The surface we are looking at belongs to a bacterial mitomycin resistance protein. On one side, a loop runs into a helix and leaves backbone groups exposed. In the middle, an aspartate lies beside a small, mostly nonpolar patch, and on the other side sit two neighbouring tryptophans.

Here is the target: MTHRDIAQFADIPNVGPATIKDLRTIGIHSPKDLIGQDPYQLYVRLCQLTNSRHDPCTLDIFMAAVSYMDGGPAQKWWEFSAERKRLLS

And here is our starting design, a 93-residue minibinder: MERYIRKLERLLRELKEGEPSGKRRIVREIVREARRAAREHRLKLSPPDEELVYKYIDLMKDLIENYPFSARISEHISMMLEEIIEIFKEAAQ

Backbone model:
Amino acid sequence: MTHRDIAQFADIPNVGPATIKDLRTIGIHSPKDLIGQDPYQLYVRLCQLTNSRHDPCTLDIFMAAVSYMDGGPAQKWWEFSAERKRLLS
Amino acid sequence: MERYIRKLERLLRELKEGEPSGKRRIVREIVREARRAAREHRLKLSPPDEELVYKYIDLMKDLIENYPFSARISEHISMMLEEIIEIFKEAAQ
Repeated sequence: MTHRDIAQFADIPNVGPATIKDLRTIGIHSPKDLIGQDPYQLYVRLCQLTNSRHDPCTLDIFMAAVSYMDGGPAQKWWEFSAERKRLLS
Repeated sequence: MERYIRKLERLLRELKEGEPSGKRRIVREIVREARRAAREHRLKLSPPDEELVYKYIDLMKDLIENYPFSARISEHISMMLEEIIEIFKEAAQ
């Protein structure tokens, strides 16, 4: 079974109820909508729509969720903090 | 170690179940207890696990000091605390 067949957000590692609400706010309505997304742009969109600068865990969790739906292994969201820091440096 | 795990599990439940008043205080207690557990049982922790525990403790502090408390922050802290508890459980075996 490929990750592309996941139908429920709750089946994506690291994705909980608050993250699901955030994803829906930015127009991501099902797991398949994450495929091919740029997690940094998702984070920017969330910040813009909420008029808030969100904590870096939000971006790391988006990175993990997109990676997983794109076929990557299940990883903990904290494993993405180094990549996030390189992107923002 | 097991008394710290029981207390942290109780604090995790309080963080997940409660409505907002007092949640910053719950997180401060989580930070304090996790730091004490890591310090007291340091020799049971591998260097990577010790590093991760202190990284999460510092991040929890940063989140409650520098961002408005929200369901999002509570969820992120709950996820980190679950990881800390798993690390401590493995160390206690």

Every structure and binding outcome here is a computed prediction, with nothing measured at the bench.

The binder meets the target with its third and fourth helices and the loop between them. Each candidate makes two replacements in the best design so far.

We begin with L52M and R72I, which bring a predicted loss. In helix 3, Met52 rests on the target's Trp78 just as leucine did. In helix 4, Ile72 touches the target's Ala18 and Thr19, but gives up arginine's salt bridge to Asp22 and hydrogen bond to His54. Those polar links are probably what the candidate misses, and we keep the starting design.

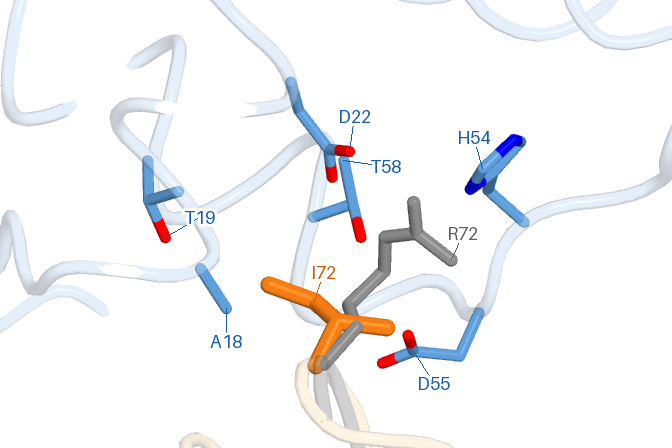
R72I, with the old side chain gray, the new one orange, and target residues including Asp22 and His54 blue. Here and below, any dashes link polar atoms that lie close in one sampled model; only those that persist from model to model count as bonds in the text.

With A71D and M79Q, both in helix 4, predicted affinity rises sharply. Position 71 only grazes the target's Ala18, before and after. Met79 lay against the target's Asn14, Ile61 and Trp77, whereas glutamine's amide hydrogen bonds to the Asn14 backbone and to Trp77. The binder's Glu75 also gains a bond to the target's Gly16 backbone. It is tempting to credit glutamine, but the new charge at 71 could matter too. We carry both forward.

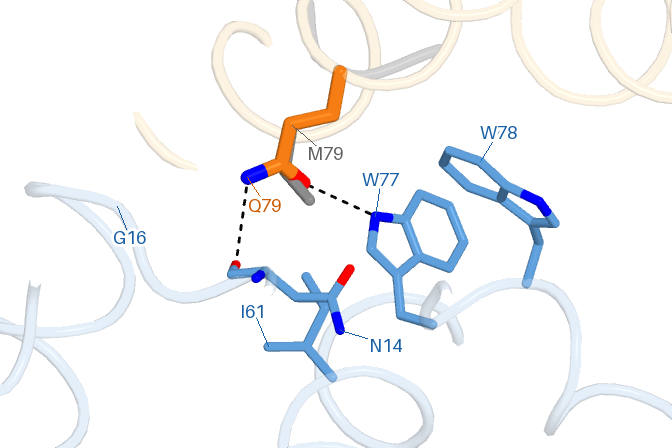
M79Q beside the target's Asn14, Ile61 and Trp77.

Next come Y67H and E75Y, and predicted binding is much weaker. In the binder's loop, Tyr67 covered the target from Arg53 to Pro56; histidine reaches only Pro56. Glu75 hydrogen bonded to the backbone of the target's Gly16, Ala18 and Thr19, and to the Thr19 side chain. A carboxylate suits such a cluster of donors, while tyrosine merely leans on Gly16, and the binder shifts.

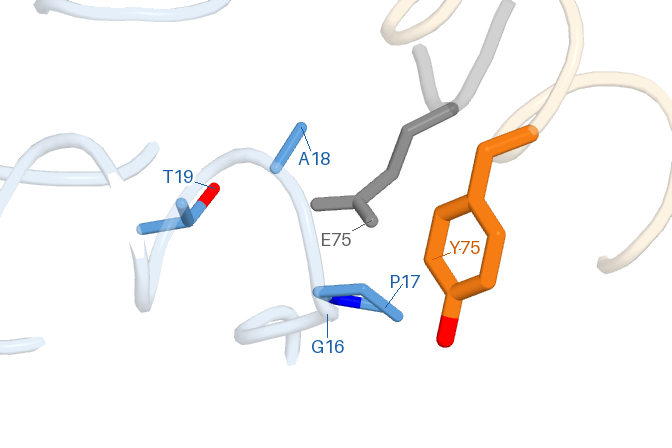
E75Y next to the target's stretch from Gly16 to Thr19.

L63A with E83A also gives a large predicted loss. Leu63, in helix 3, sat against the target's Asp55 and Cys57, and Glu83, in helix 4, against Trp78. The binder now docks differently, with Ala63 on the target's Trp77 and Ala83 lacking a lasting partner. Shortening both side chains may remove supports for the earlier arrangement.

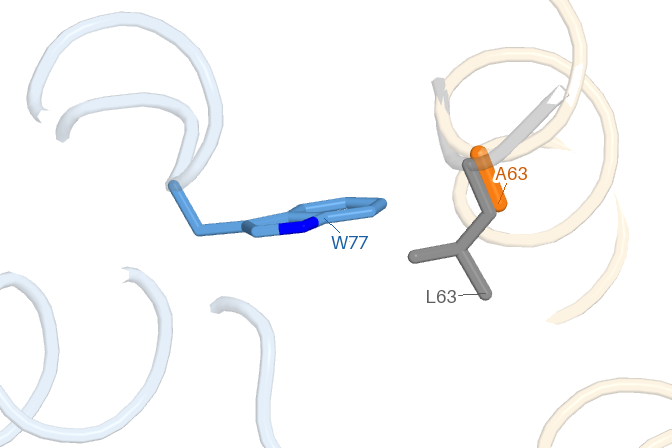
L63A near the target's Trp77, with the old binder laid onto the new pose.

Now take P20Q and Y56L: a large predicted gain. Position 20 lies in a loop and makes no sustained contact either way. In helix 3, Leu56 still lies against the target's Trp78, though tyrosine's hydrogen bond to it is gone. Perhaps a smaller side chain fits better, or the loop change helps the fold; the contacts do not settle it. This becomes the best design so far.

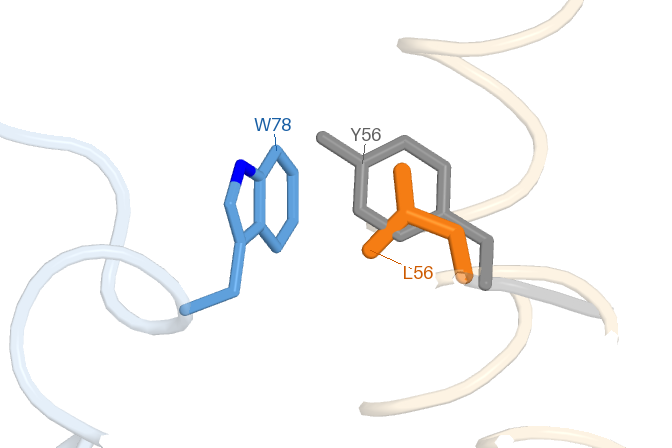
Y56L beside the target's Trp78.

When we try D71L and I73F, predicted affinity falls steeply. Leu71 brushes the target's Ala18 as aspartate did, but carries no charge. Further along helix 4, Ile73 rested on the target's Asp55, and the bulkier phenylalanine fails to keep that contact. The binder's Glu75 also loses its bond to Gly16. Either replacement could be responsible.

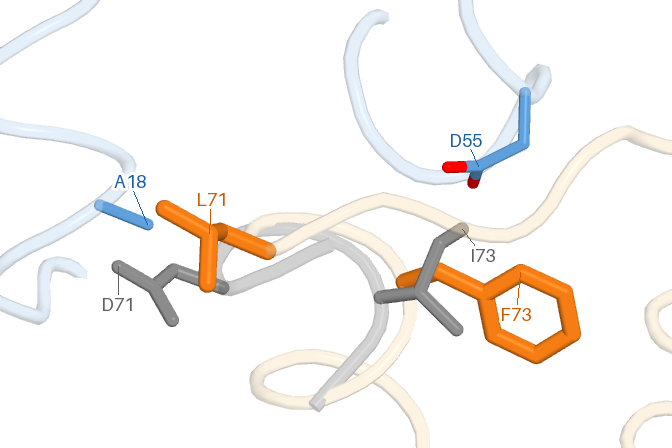
I73F and D71L with the target's Ala18 and Asp55.

The candidate with E75S and H76E suffers a large predicted loss. Serine appears too short to reach the target backbone that Glu75 held. His76, in helix 4, hydrogen bonded to the target's Asp55 while nestling against Cys57, Thr58 and Ile61. Glutamate keeps some packing but brings a negative charge close to Asp55, so repulsion probably adds to the damage.

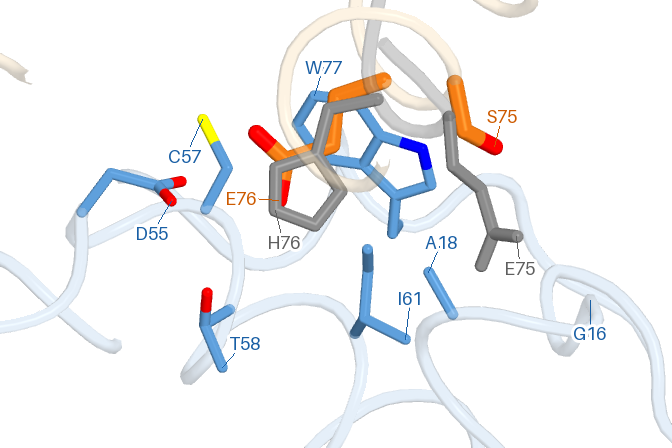
H76E and E75S among target residues including Gly16, Ala18, Asp55 and Cys57.

For L63P and M80I, predicted binding is weaker. Ile80, in helix 4, meets both target tryptophans, as methionine did. Pro63 hardly reaches the target's Asp55 and leaves Cys57, while the binder's Leu59 comes away from Cys57 and Trp77. Proline lacks the backbone hydrogen a helix relies on, so a disturbed helix 3 is a reasonable suspect.

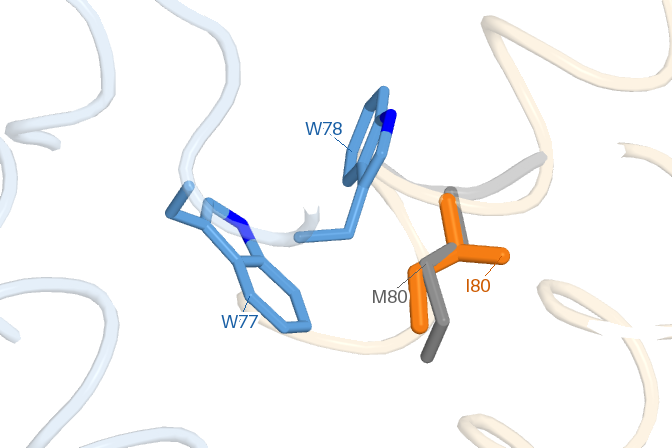
M80I against the target's Trp77 and Trp78.

What about R72F and Q79F? Predicted affinity drops a long way. Phe72 finds the target's Ala18, Thr19, Thr58 and Ile61, but abandons Asp22 and His54. Phe79 touches the target's Asn14 without glutamine's hydrogen bonds, and the binder's His76 loses its bond to Asp55. As with isoleucine at 72, nonpolar contact seems a poor exchange for polar pairing.

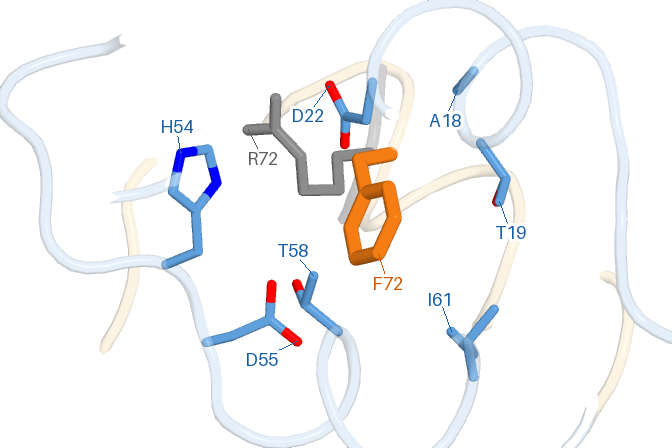
R72F amid target residues including Thr19, Asp22, His54 and Ile61.

L59I and P68K leave predicted binding about the same. In helix 3, Leu59 sat against the target's Cys57 and Trp77, which isoleucine only skims. Loop position 68 has no regular partner as either proline or lysine. Looser packing at 59 seems tolerable, but neither replacement is kept.

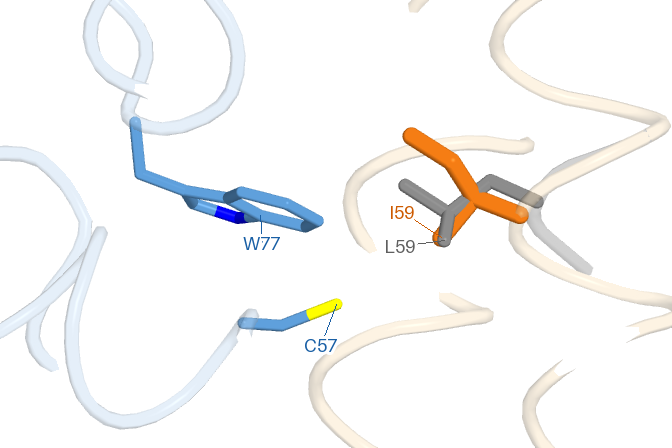
L59I beside the target's Cys57 and Trp77.

Pairing K23Y with I73P produces a heavy predicted loss. Position 23, in helix 2, does not engage the target in either form. Pro73 loses isoleucine's contact with the target's Asp55, and the binder's Leu59 slides from Cys57 and Trp77 to Ser81. Proline may distort helix 4, with effects that spread across the interface.

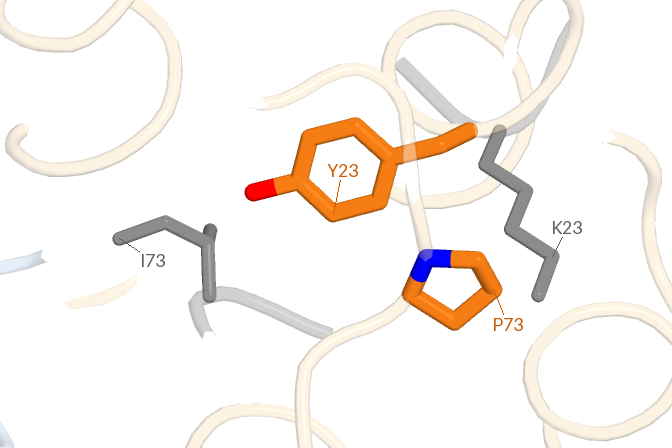
I73P and K23Y, with the old binder laid onto the new pose and no target residue near enough to draw.

With L59G and E75D, predicted affinity falls. Glycine has no side chain to offer the target's Cys57 and Trp77. Asp75 keeps the charge and the bond to the target's Ala18 backbone, but lets go of Gly16 and Thr19. Aspartate is one carbon shorter than glutamate, which suggests that reach matters here along with charge.

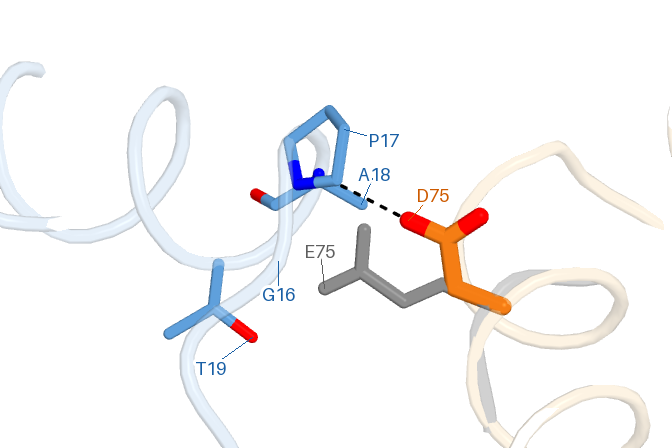
E75D facing the target's Gly16, Pro17, Ala18 and Thr19.

Then we have L59Y and D71M, where predicted binding is far weaker. Tyr59 stays on the target's Trp77 and hydrogen bonds to Ser81, but leaves Cys57. Met71 scarcely meets the target's Ala18. As happened with leucine at 71, the binder's Glu75 loses its bond to Gly16, so Asp71 may help indirectly, although neither candidate isolates it.

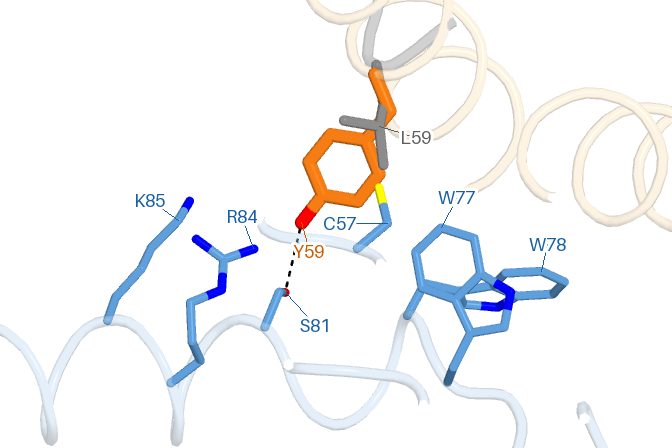
L59Y with target residues including Cys57, Trp77 and Ser81.

L59M together with E75F brings a steep predicted loss. Met59 trades the target's Cys57 for Trp78 while staying on Trp77. Phe75 cannot make glutamate's hydrogen bonds and finds no stable contact, and the binder's Arg72 releases the target's His54. Again, a ring seems ill suited to the exposed backbone.

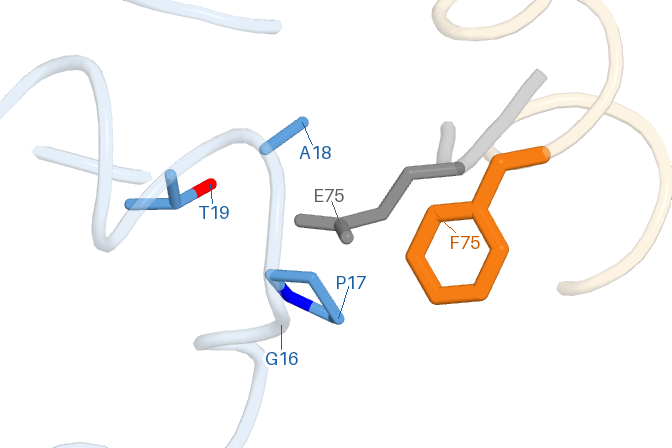
E75F near the target's residues Gly16 through Thr19.

L56H and Q79M make little difference to predicted affinity, and the best design so far stands. His56 lies on the target's Trp78 as leucine did. Met79 exchanges hydrogen bonds for packing against the same target residues, Asn14 and Trp77. Unless the replacements offset each other, glutamine's bonds are dispensable, which cautions us against crediting them for the earlier gain.

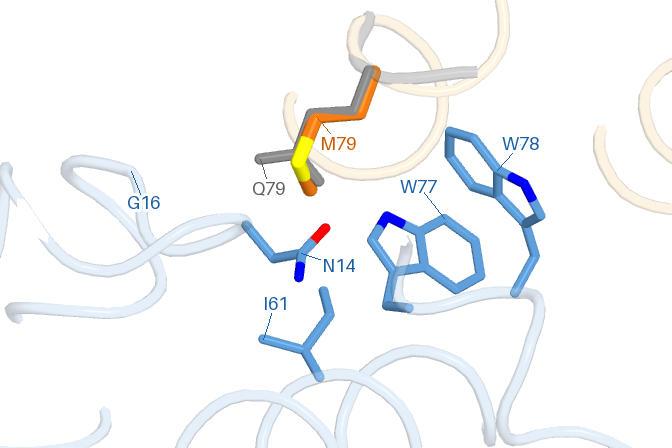
Q79M among the target's Asn14, Ile61 and Trp77.

Combine L59M with E83L, and predicted binding weakens greatly. Met59 again leaves the target's Cys57 for Trp78. Leu83 still touches Trp78, but cannot form the salt bridge that Glu83 makes with the target's Lys76, and the binder's Glu75 loses its bond to Gly16. The missing charge pair is a plausible cause, though methionine may share the blame.

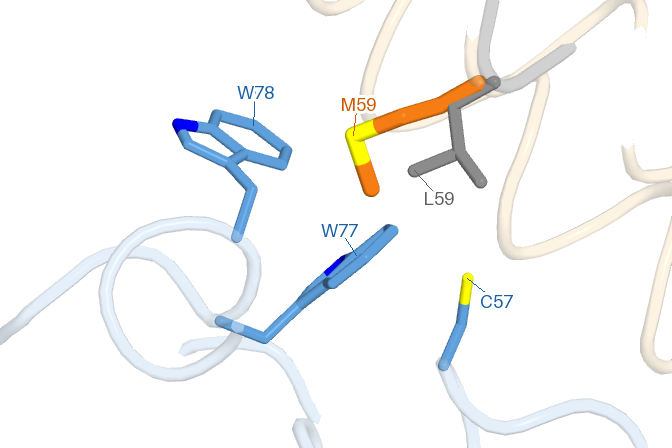
L59M beside the target's Cys57, Trp77 and Trp78.

So the best design overall carries P20Q, Y56L, A71D and M79Q. Its predicted binding is much stronger than that of the starting design, and its interface is modelled with confidence.

Here is its sequence: MERYIRKLERLLRELKEGEQSGKRRIVREIVREARRAAREHRLKLSPPDEELVYKLIDLMKDLIENYPFSDRISEHISQMLEEIIEIFKEAAQ

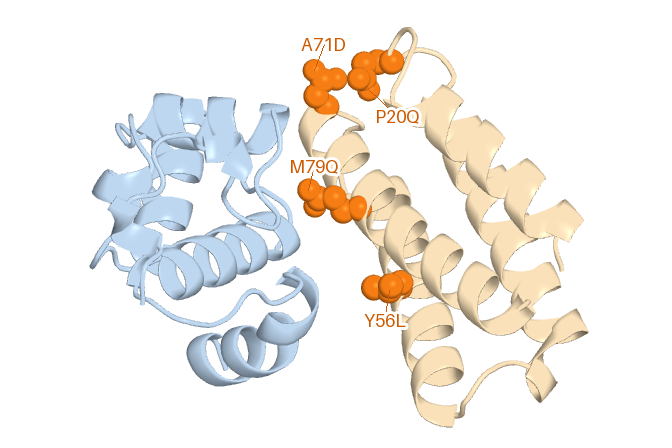
The whole final complex, with the target pale blue, the binder pale orange, and side chains that differ from the start as orange spheres.

What does this target want from a binder? Since replacements came in pairs, our reading of each position is an inference. The predictions favor well-matched polar side chains on helix 4: arginine at 72 for the target's Asp22 and His54, glutamate at 75 for the backbone from Gly16 to Thr19, histidine at 76 for Asp55, and glutamate at 83 for Lys76. Aspartate at 71 may help despite its scant contact, and either glutamine or methionine appears to serve at 79.

Around these, the predictions favor moderately sized nonpolar side chains. The binder's Leu59 and Leu63 cover the target's Cys57, Ile73 sits by Asp55, and Leu56 and Met80 meet the tryptophans, with histidine apparently acceptable at 56 and isoleucine at 59. The binder's Tyr67 spans the target's loop around His54. What the predictions discourage is proline in the contacting helices, a negative charge at 76, side chains too short to reach their partners, and rings or greasy groups in place of the charged contacts.